A nanobody against a profilin-like protein, one mutation at a time

The starting design is a 117-residue nanobody that sits against a largely helical face of its target, the profilin-1-like protein of Hemiscylliidae. Every structure and binding outcome described here is a computational prediction, and none comes from an experiment.

The target sequence is: MAWMDYVDSLMTANGVGEVAIVGIGCKSIWAATKNGNFCKITCDQISALLGDIKVLQQNGIQLGDKKYTFVTTDCEQNSAANDWKWITISAKGDLKVSAVIHRTETSLILIEAANTDLKGPSLLEILQRTVNYLLANHI

The starting nanobody is: DVQLVESGGGVVQPGGSLRLSCVASGYTSRIFLMGWYRQAPGKEREKVAHIFRGGSTGYADSAKGRFTISRDESKNTVYLQMNSLRPEDTAAYYCRADVLIEGAYYWGQGTLVTVSS

Predicted structure:
């Protein structure tokens, strides 16, 4: 499977700074932007993403060396279930850039803005088009 | 947007070879994947081969060992080398370009391949 081609393609979208694709079953990185932060994501960090959404909302999210604030999700009632399709998050620190995590059947796709000009909803649109393409082509 | 023009089709005897070309123009830097598909009369369009931006390739079972997809990046051109052609390969052959960030794909007009004695 040529997952690095997917990462490279997503990086061509204006304002995207980093991309990663991680496996849900194996809890490991399938591909990520080189020399960035997402290539440092650990198995424990992936496990936390797949866990109780209330923990993510209360405690935030660690990806690689960076911490993020939970912002929104597709789950309307903020349930304890981990059945969300996507979440939007914001990096903590000096630059509060947006990032989005979207599920596929077997993976998570993570994308982060290069700067604060590209906001969560726009990042989500890019990922939703990508996920819809994967579904339409049985990937 | 992306525009695709196929060429290289024709009439050939069984056992012969043909090389198809597909020239891409427009916003080609966003192309994620290019592929060749074919459609015989009365049948559904089916994938034959594909090539990713990074060079990885894949083939349908009917094409493995006989067909080779390749790319010349300097010319924005993808080729399908078809060897050991059979009457069953008779079809209109279509080039397709997929753009992942748009969730979209584009088709060429097709080129006809006829394998007949």
């Amino acid at each position: 499977m040529a997952w690095m081609d997917y990462v490279d393609s997503l990086m061509t979208a204006n304002g995207v700074g980093e991309v990663a694709i991680v496996g849900i079953g194996c809890k490991s990185i399938w591909a990520a932007t080189k020399n960035g932060n997402f290539c440092k994501i650990t198995c424990d960090q992936i496990s936390a993403l797949l866990g109780d959404i209330k923990v993510l909302q209360q405690n935030g999210i660690q990806l690689g060396d960076k911490k993020y604030t939970f912002v929104t999700t597709d789950c309307e009632q903020n349930s304890a279930a981990n059945d969300w399709k996507w979440i939007t998050i914001s990096a903590k620190g000096d630059l509060k850039v947006s990032a989005v995590i979207h599920r596929t059947e077997t993976s998570l796709i993570l994308i982060e803005a290069a700067n604060t000009d590209l906001k969560g909803p726009s990042l989500l649109e890019i990922l939703q088009r990508t996920v819809n393409y994967l579904l339409a082509n049985h990937i | 947007d992306v525009q695709l023009v196929e060429s290289g089709g024709g009439v050939v005897q069984p056992g012969g070879s043909l090389r198809l070309s597909c020239v891409a123009s427009g916003y080609t830097s966003r192309i994620f994947l290019m592929g060749w598909y074919r459609q015989a009369p009365g049948k559904e369009r089916e994938k034959v081969a594909h090539i990713f931006r990074g060079g990885s390739t894949g083939y349908a079972d009917s094409a493995k060992g006989r067909f080779t997809i390749s790319r010349d990046e300097s010319k924005n051109t993808v080729y399908l080398q078809m060897n050991s052609l059979r009457p069953e390969d008779t079809a209109a052959y279509y080039c397709r370009a997929d753009v992942l960030i748009e969730g979209a794909y584009y088709w060429g007009q097709g080129t006809l391949v006829t394998v007949s004695s």

Residues are numbered sequentially along each chain, not by an antibody scheme. From the nanobody's CDR1 loop, F32 lies against target D5, Y6, S9 and Y133. In CDR2, F52 and G54 meet the beginning of the target chain, around A2 and D5. In CDR3, L100 spans helical stretches from both ends of that chain, I101 rests on target L10 and A13, and R96 and D98 form hydrogen bonds to target N137 and Y133, respectively. This design is the current lead until a round improves on it.

Binder G54 makes a hydrogen bond from its backbone to target D5. What happens when G54->I gives it a side chain? The modelled interaction gets much weaker, and the variant cannot be placed reliably on the target. Glycine allows close approaches and backbone angles that branched residues resist, and this loop may depend on that freedom.

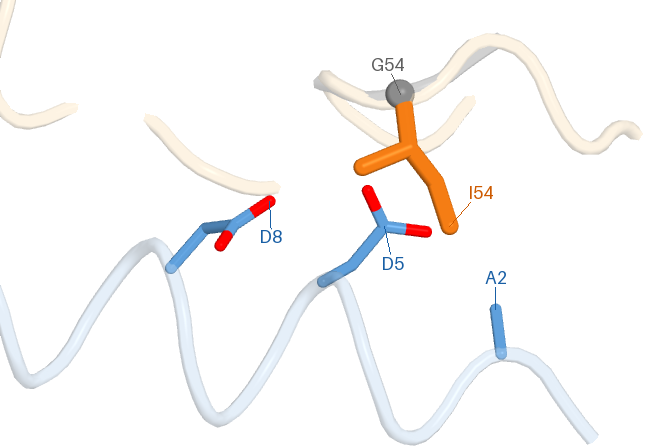
G54->I is laid onto the earlier pose, with the old residue in gray, the new side chain in orange and target A2, D5 and D8 in blue. In every panel, a dashed line is a polar contact in that particular model; the text counts only contacts that most of the models share.

Binder L100 nestles among target Y6, S9, T130 and Y133. How does L100->M, which offers a longer, unbranched hydrophobic chain, compare? It is computed to be unfavorable. No dependable pose emerges, but a flexible methionine may fill this space less snugly than a branched residue, while giving up more motion to do so.

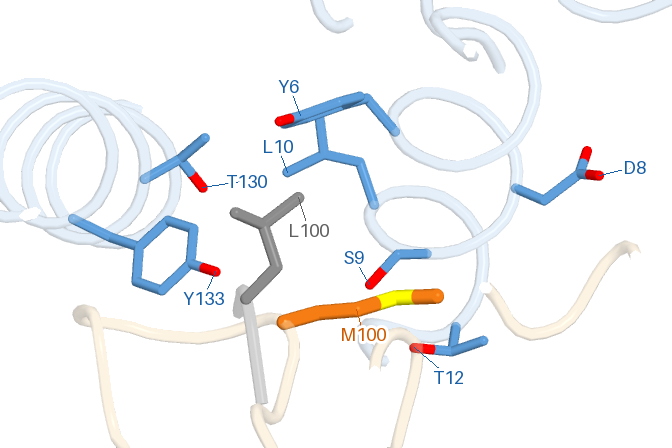
L100->M is overlaid on the earlier pose near target Y6, S9, T130 and Y133.

Binder D98 both touches target Y133 and forms a hydrogen bond with it. What does D98->Y do by putting one tyrosine near another? The mutation is predicted to be severely damaging, and the binding arrangement becomes uncertain. A small carboxylate is a good acceptor for a tyrosine hydroxyl, and a bulky ring probably cannot reproduce that geometry.

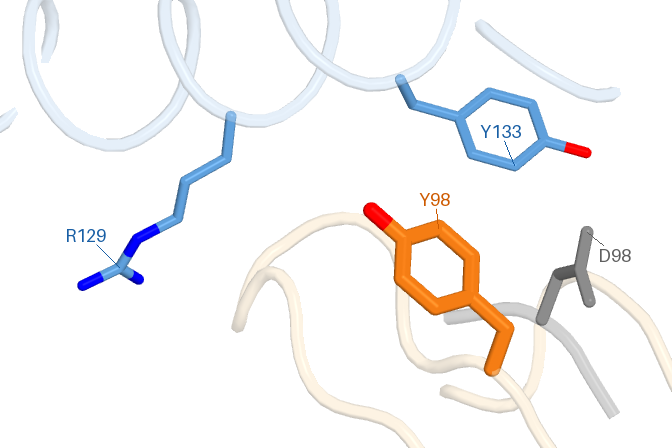
D98->Y is shown with target R129 and Y133.

Binder G103 only grazes target R129 and Y133. What follows when G103->K extends its reach? The result is computed to be strongly unfavorable, with no settled placement on the target. Lysine may bring its positive charge too near target R129, or CDR3 may need a glycine to turn here.

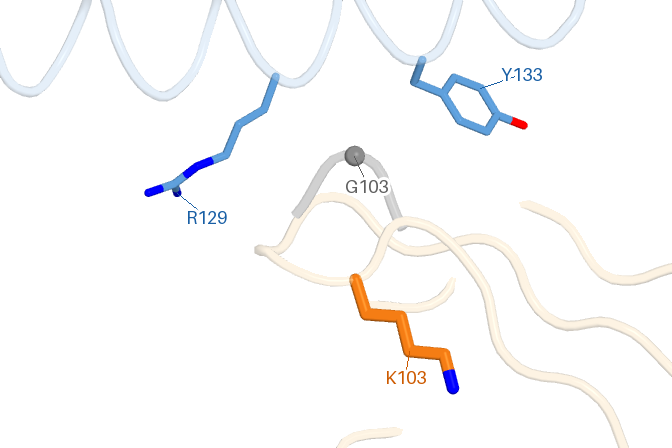
G103->K is laid onto the earlier pose beside target R129 and Y133.

The ring of binder F52 covers target A2 and D5. How does F52->K fare, trading that ring for a positive charge near an aspartate? The modelled interaction gets weaker. The pose is too uncertain to show any salt bridge, and it seems that a possible charge pair does not repay the loss of a broad nonpolar surface.

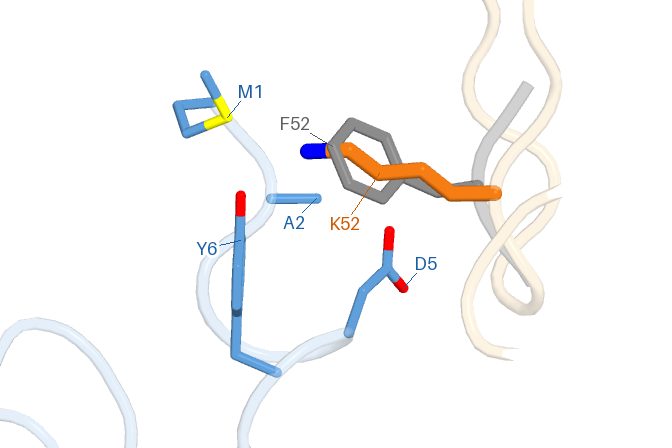
F52->K appears with target M1, A2, D5 and Y6.

Binder I101 leans on target L10 and A13, both nonpolar. What comes of I101->M, which keeps the hydrophobic character and changes the shape? This is predicted to be very damaging, and no trustworthy complex results. Hydrophobicity alone appears insufficient, and the site may want a compact side chain that branches close to the backbone.

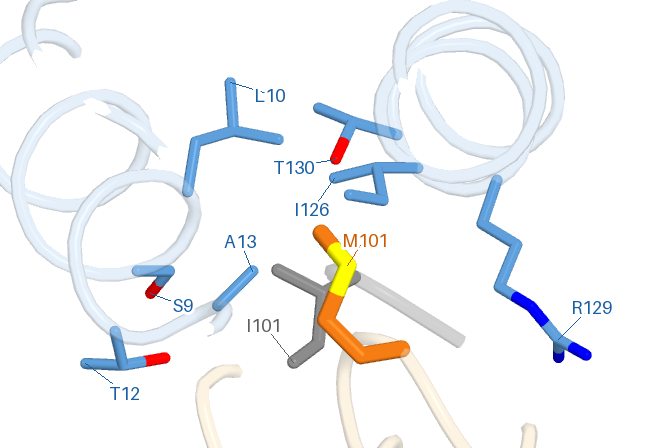
I101->M is shown among target residues including L10, A13, I126 and R129.

What if the same isoleucine, still against target L10 and A13, becomes compact and polar through I101->N? The modelled interaction is far weaker than the current lead's, and the nanobody's position is unresolved. An amide facing these side chains would probably shed water without finding hydrogen bonds to replace it.

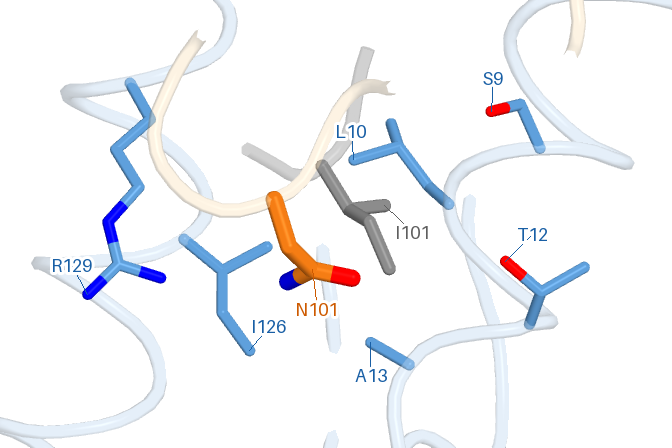
I101->N is overlaid on the earlier pose near target L10, T12, A13 and R129.

Binder R96 reaches target N137 with a hydrogen bond. How does R96->H, with a shorter side chain that can also form such bonds, perform? It is computed to be unfavorable. Without a reliable pose the cause stays open, though histidine has less reach and is usually uncharged, which could affect either the contact or the base of CDR3.

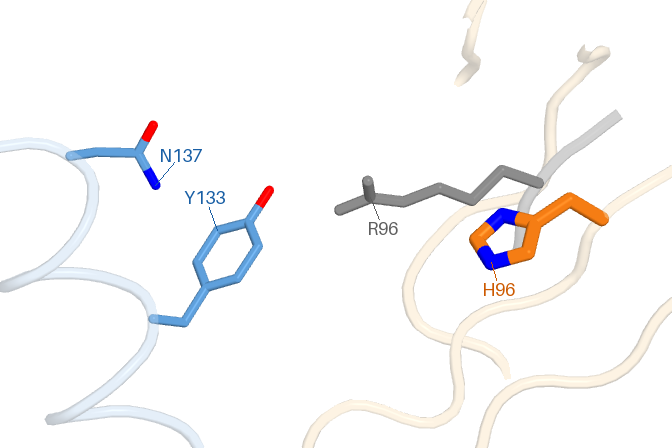
R96->H is drawn with target Y133 and N137.

Back at binder I101 and its contact with target L10 and A13, what does I101->E do, given that target R129 is nearby? The prediction is that it is highly damaging, and no clear binding mode is found. Pressing a carboxylate against a nonpolar patch likely costs more than the arginine could return.

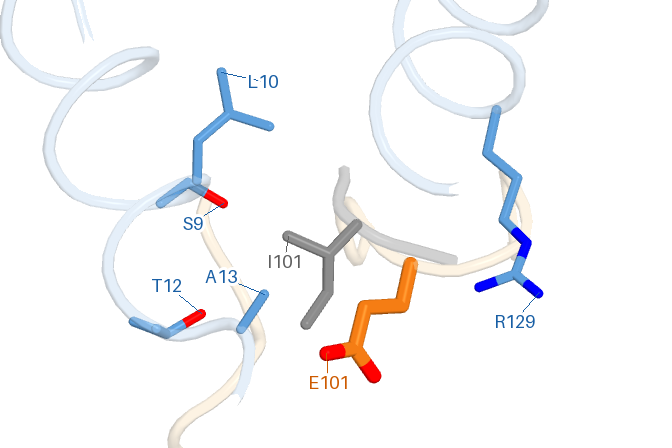
I101->E is laid onto the earlier pose near target L10, A13 and R129.

The current lead is still the starting design, with its L100 against target Y6, S9, T130 and Y133. What is the effect of L100->I, which moves the branch one carbon closer to the backbone? The modelled interaction gets stronger, and this variant becomes the current lead. I100 keeps target Y6, T130 and Y133 but leaves S9. Elsewhere, binder R30 and I101 now touch target T12, binder F52 reaches target I139, and binder R96 loses its hydrogen bond to target N137. The new shape may let the whole nanobody seat itself a little differently, gaining packing well beyond the mutated residue.

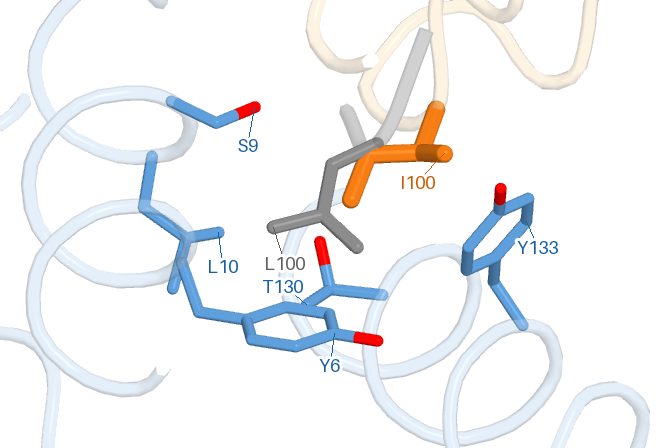
L100->I is shown with target Y6, S9, L10, T130 and Y133.

In this lead, binder R30 lies along target T12 and forms hydrogen bonds to that residue's backbone and to target N14. Which way does R30->K go? It is predicted to be advantageous, and it is carried forward with I100. K30 retains the packing and the backbone bond at target T12, while the bond to N14 disappears. The contacts alone do not explain the gain, although the smaller charged tip may be easier to accommodate.

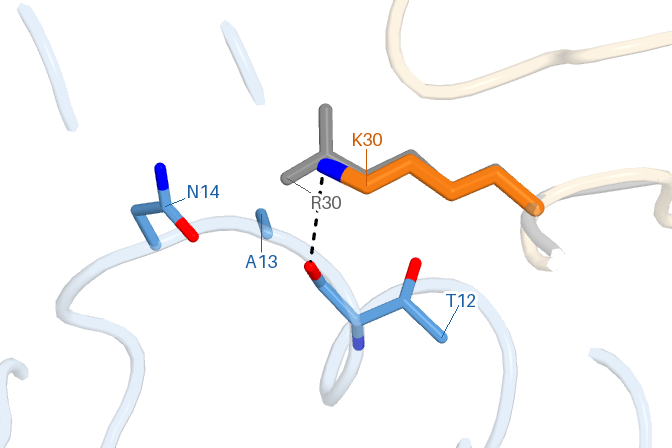
R30->K appears beside target T12, A13 and N14.

Binder I101 now contacts target L10, T12 and A13, and its backbone forms a hydrogen bond to target R129. What happens when I101->V removes a single carbon? The mutation is computed to be favorable, so V101 joins K30 and I100 in the current lead. Valine holds on to target L10 and the bond to R129 while releasing T12 and A13. Unlike methionine, asparagine and glutamate, it is both nonpolar and branched next to the backbone, and its smaller size may ease a tight fit.

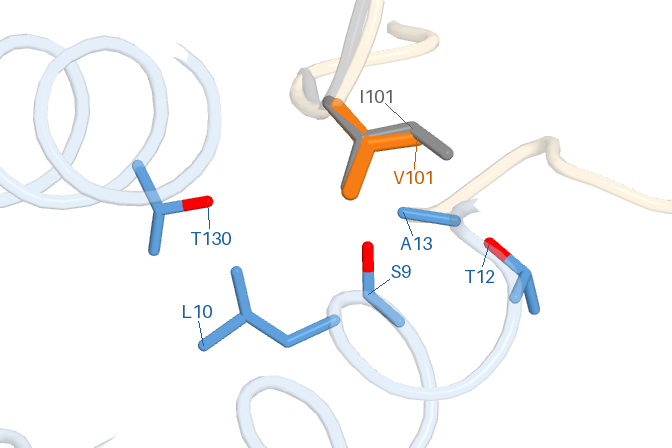
I101->V is shown with target S9, L10, T12, A13 and T130.

Binder I100 sits against target T130 and the rings of Y6 and Y133. How does I100->W do in that aromatic company? The modelled interaction weakens sharply, leaving no convincing pose. Tryptophan is probably too large for a space that suits isoleucine best among the residues tried.

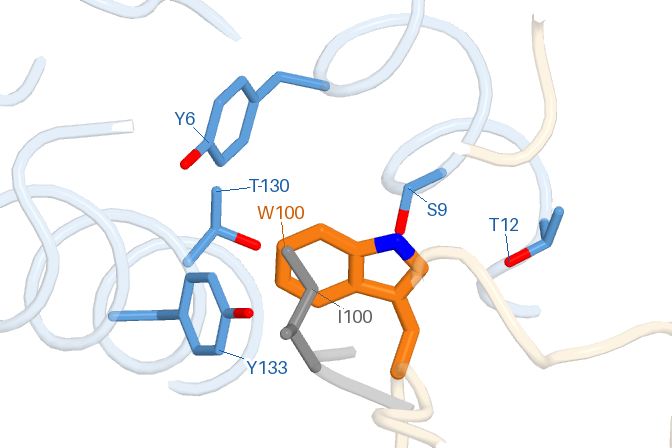
I100->W is overlaid on the earlier pose near target Y6, S9, T130 and Y133.

Binder R53 rests against target D5. What does R53->F bring by replacing a flexible, charged chain with a ring? It is computed to be markedly unfavorable. F53 makes no lasting contact with the target. The neighborhood of target D5 and D8 is acidic, so arginine plausibly supplies an attraction that phenylalanine cannot.

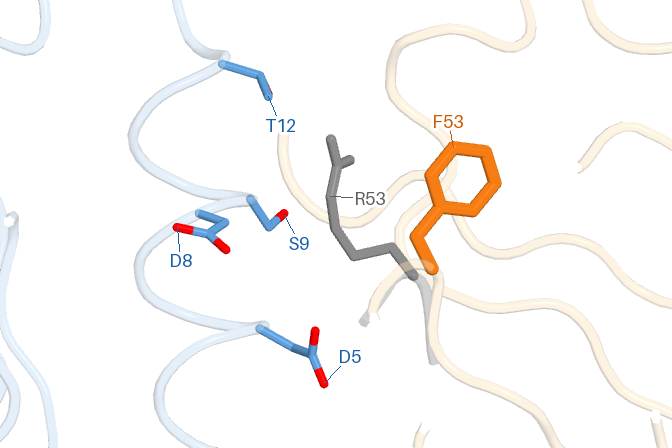
R53->F is drawn with target D5, D8, S9 and T12.

Binder L33 just brushes target Y133 and I139. What does the exchange of isomers L33->I do at this position? It is predicted to be heavily damaging. I33 still skims target Y133 but no longer reaches I139, a small change that hardly accounts for so large an effect. Branching nearer the backbone might disturb CDR1 and the placement of its neighbor, binder F32.

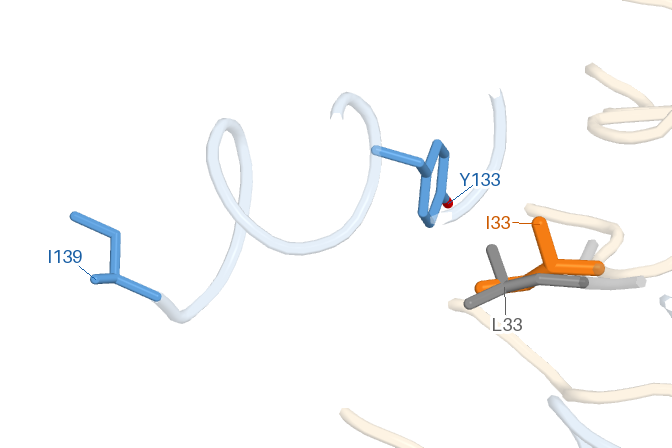
L33->I is shown with target Y133 and I139.

In the current lead, binder F52 lies across target A2, D5 and I139. How does F52->H, with its smaller and more polar ring, compare? The modelled interaction gets much weaker, and the complex has no well-defined arrangement. A flat ring is apparently not enough, and phenylalanine's size and nonpolar face may be what suit target A2 and I139.

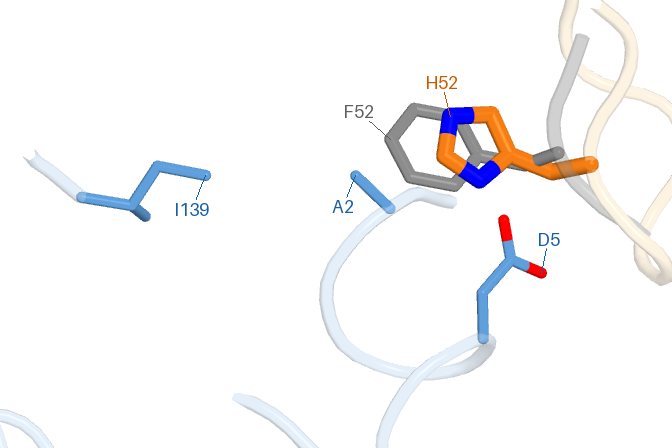
F52->H appears with target A2, D5 and I139.

And what of F52->Q, which replaces the same ring over target A2, D5 and I139 with a flexible hydrogen-bond donor? It is computed to be very unfavorable, and no firm pose is obtained. Lysine, histidine and glutamine could each in principle pair with target D5, yet all lose ground, which suggests that nonpolar packing matters more here.

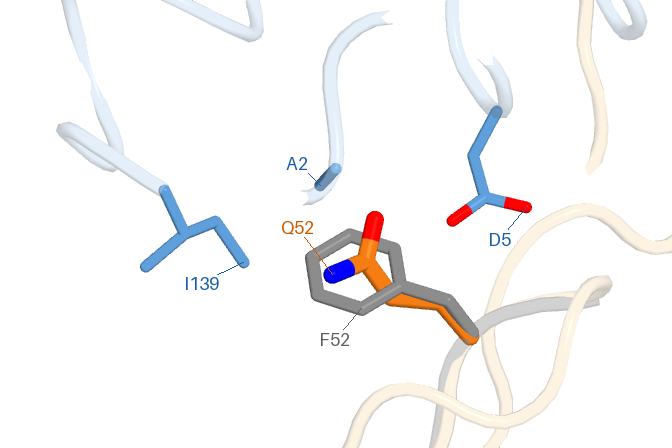
F52->Q is laid onto the earlier pose beside target A2, D5 and I139.

The best design overall carries R30->K/L100->I/I101->V, and its modelled interaction is much stronger than that of the starting design. Its sequence is: DVQLVESGGGVVQPGGSLRLSCVASGYTSKIFLMGWYRQAPGKEREKVAHIFRGGSTGYADSAKGRFTISRDESKNTVYLQMNSLRPEDTAAYYCRADVIVEGAYYWGQGTLVTVSS

Its interface is predicted with confidence and also includes binder Y105 against target Y133. Binder K30 still touches target T12, although its hydrogen bond there is not seen in this final model.

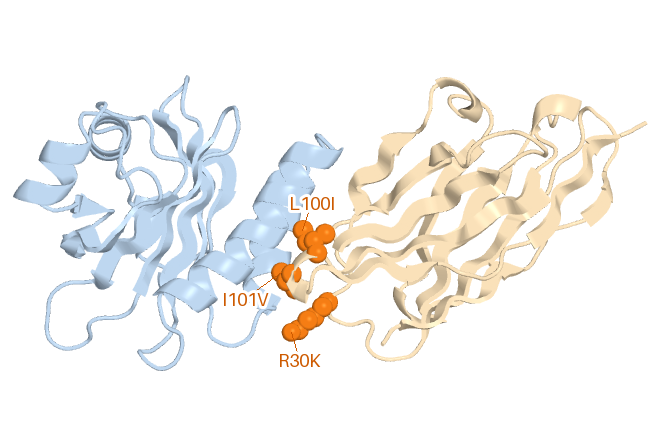
The whole final complex is shown with the target in pale blue, the binder in pale orange and the side chains from R30->K/L100->I/I101->V as orange spheres.

What, then, does this target want from a binder? The predictions favor compact, nonpolar side chains that branch next to the backbone in CDR3: isoleucine at binder position 100 against target Y6, T130 and Y133, and valine at 101 against target L10. They favor phenylalanine at 52 over target A2, D5 and I139, alongside binder F32, which spans both helical stretches but was never varied. Around this core they favor binder D98 bonded to target Y133, binder R53 and the backbone of G54 at target D5, and binder K30 beside target T12.

The predictions argue against long or bulky replacements at binder positions 100 and 101, polar ones at 52 and 101, and aromatic rings in place of the charges at 53 and 98. They also favor leaving binder G54, G103, L33 and R96 as they are, though each faced only one alternative. On this surface, the computed gains come from small adjustments of shape that preserve a residue's chemistry, and even such an adjustment has to suit its position.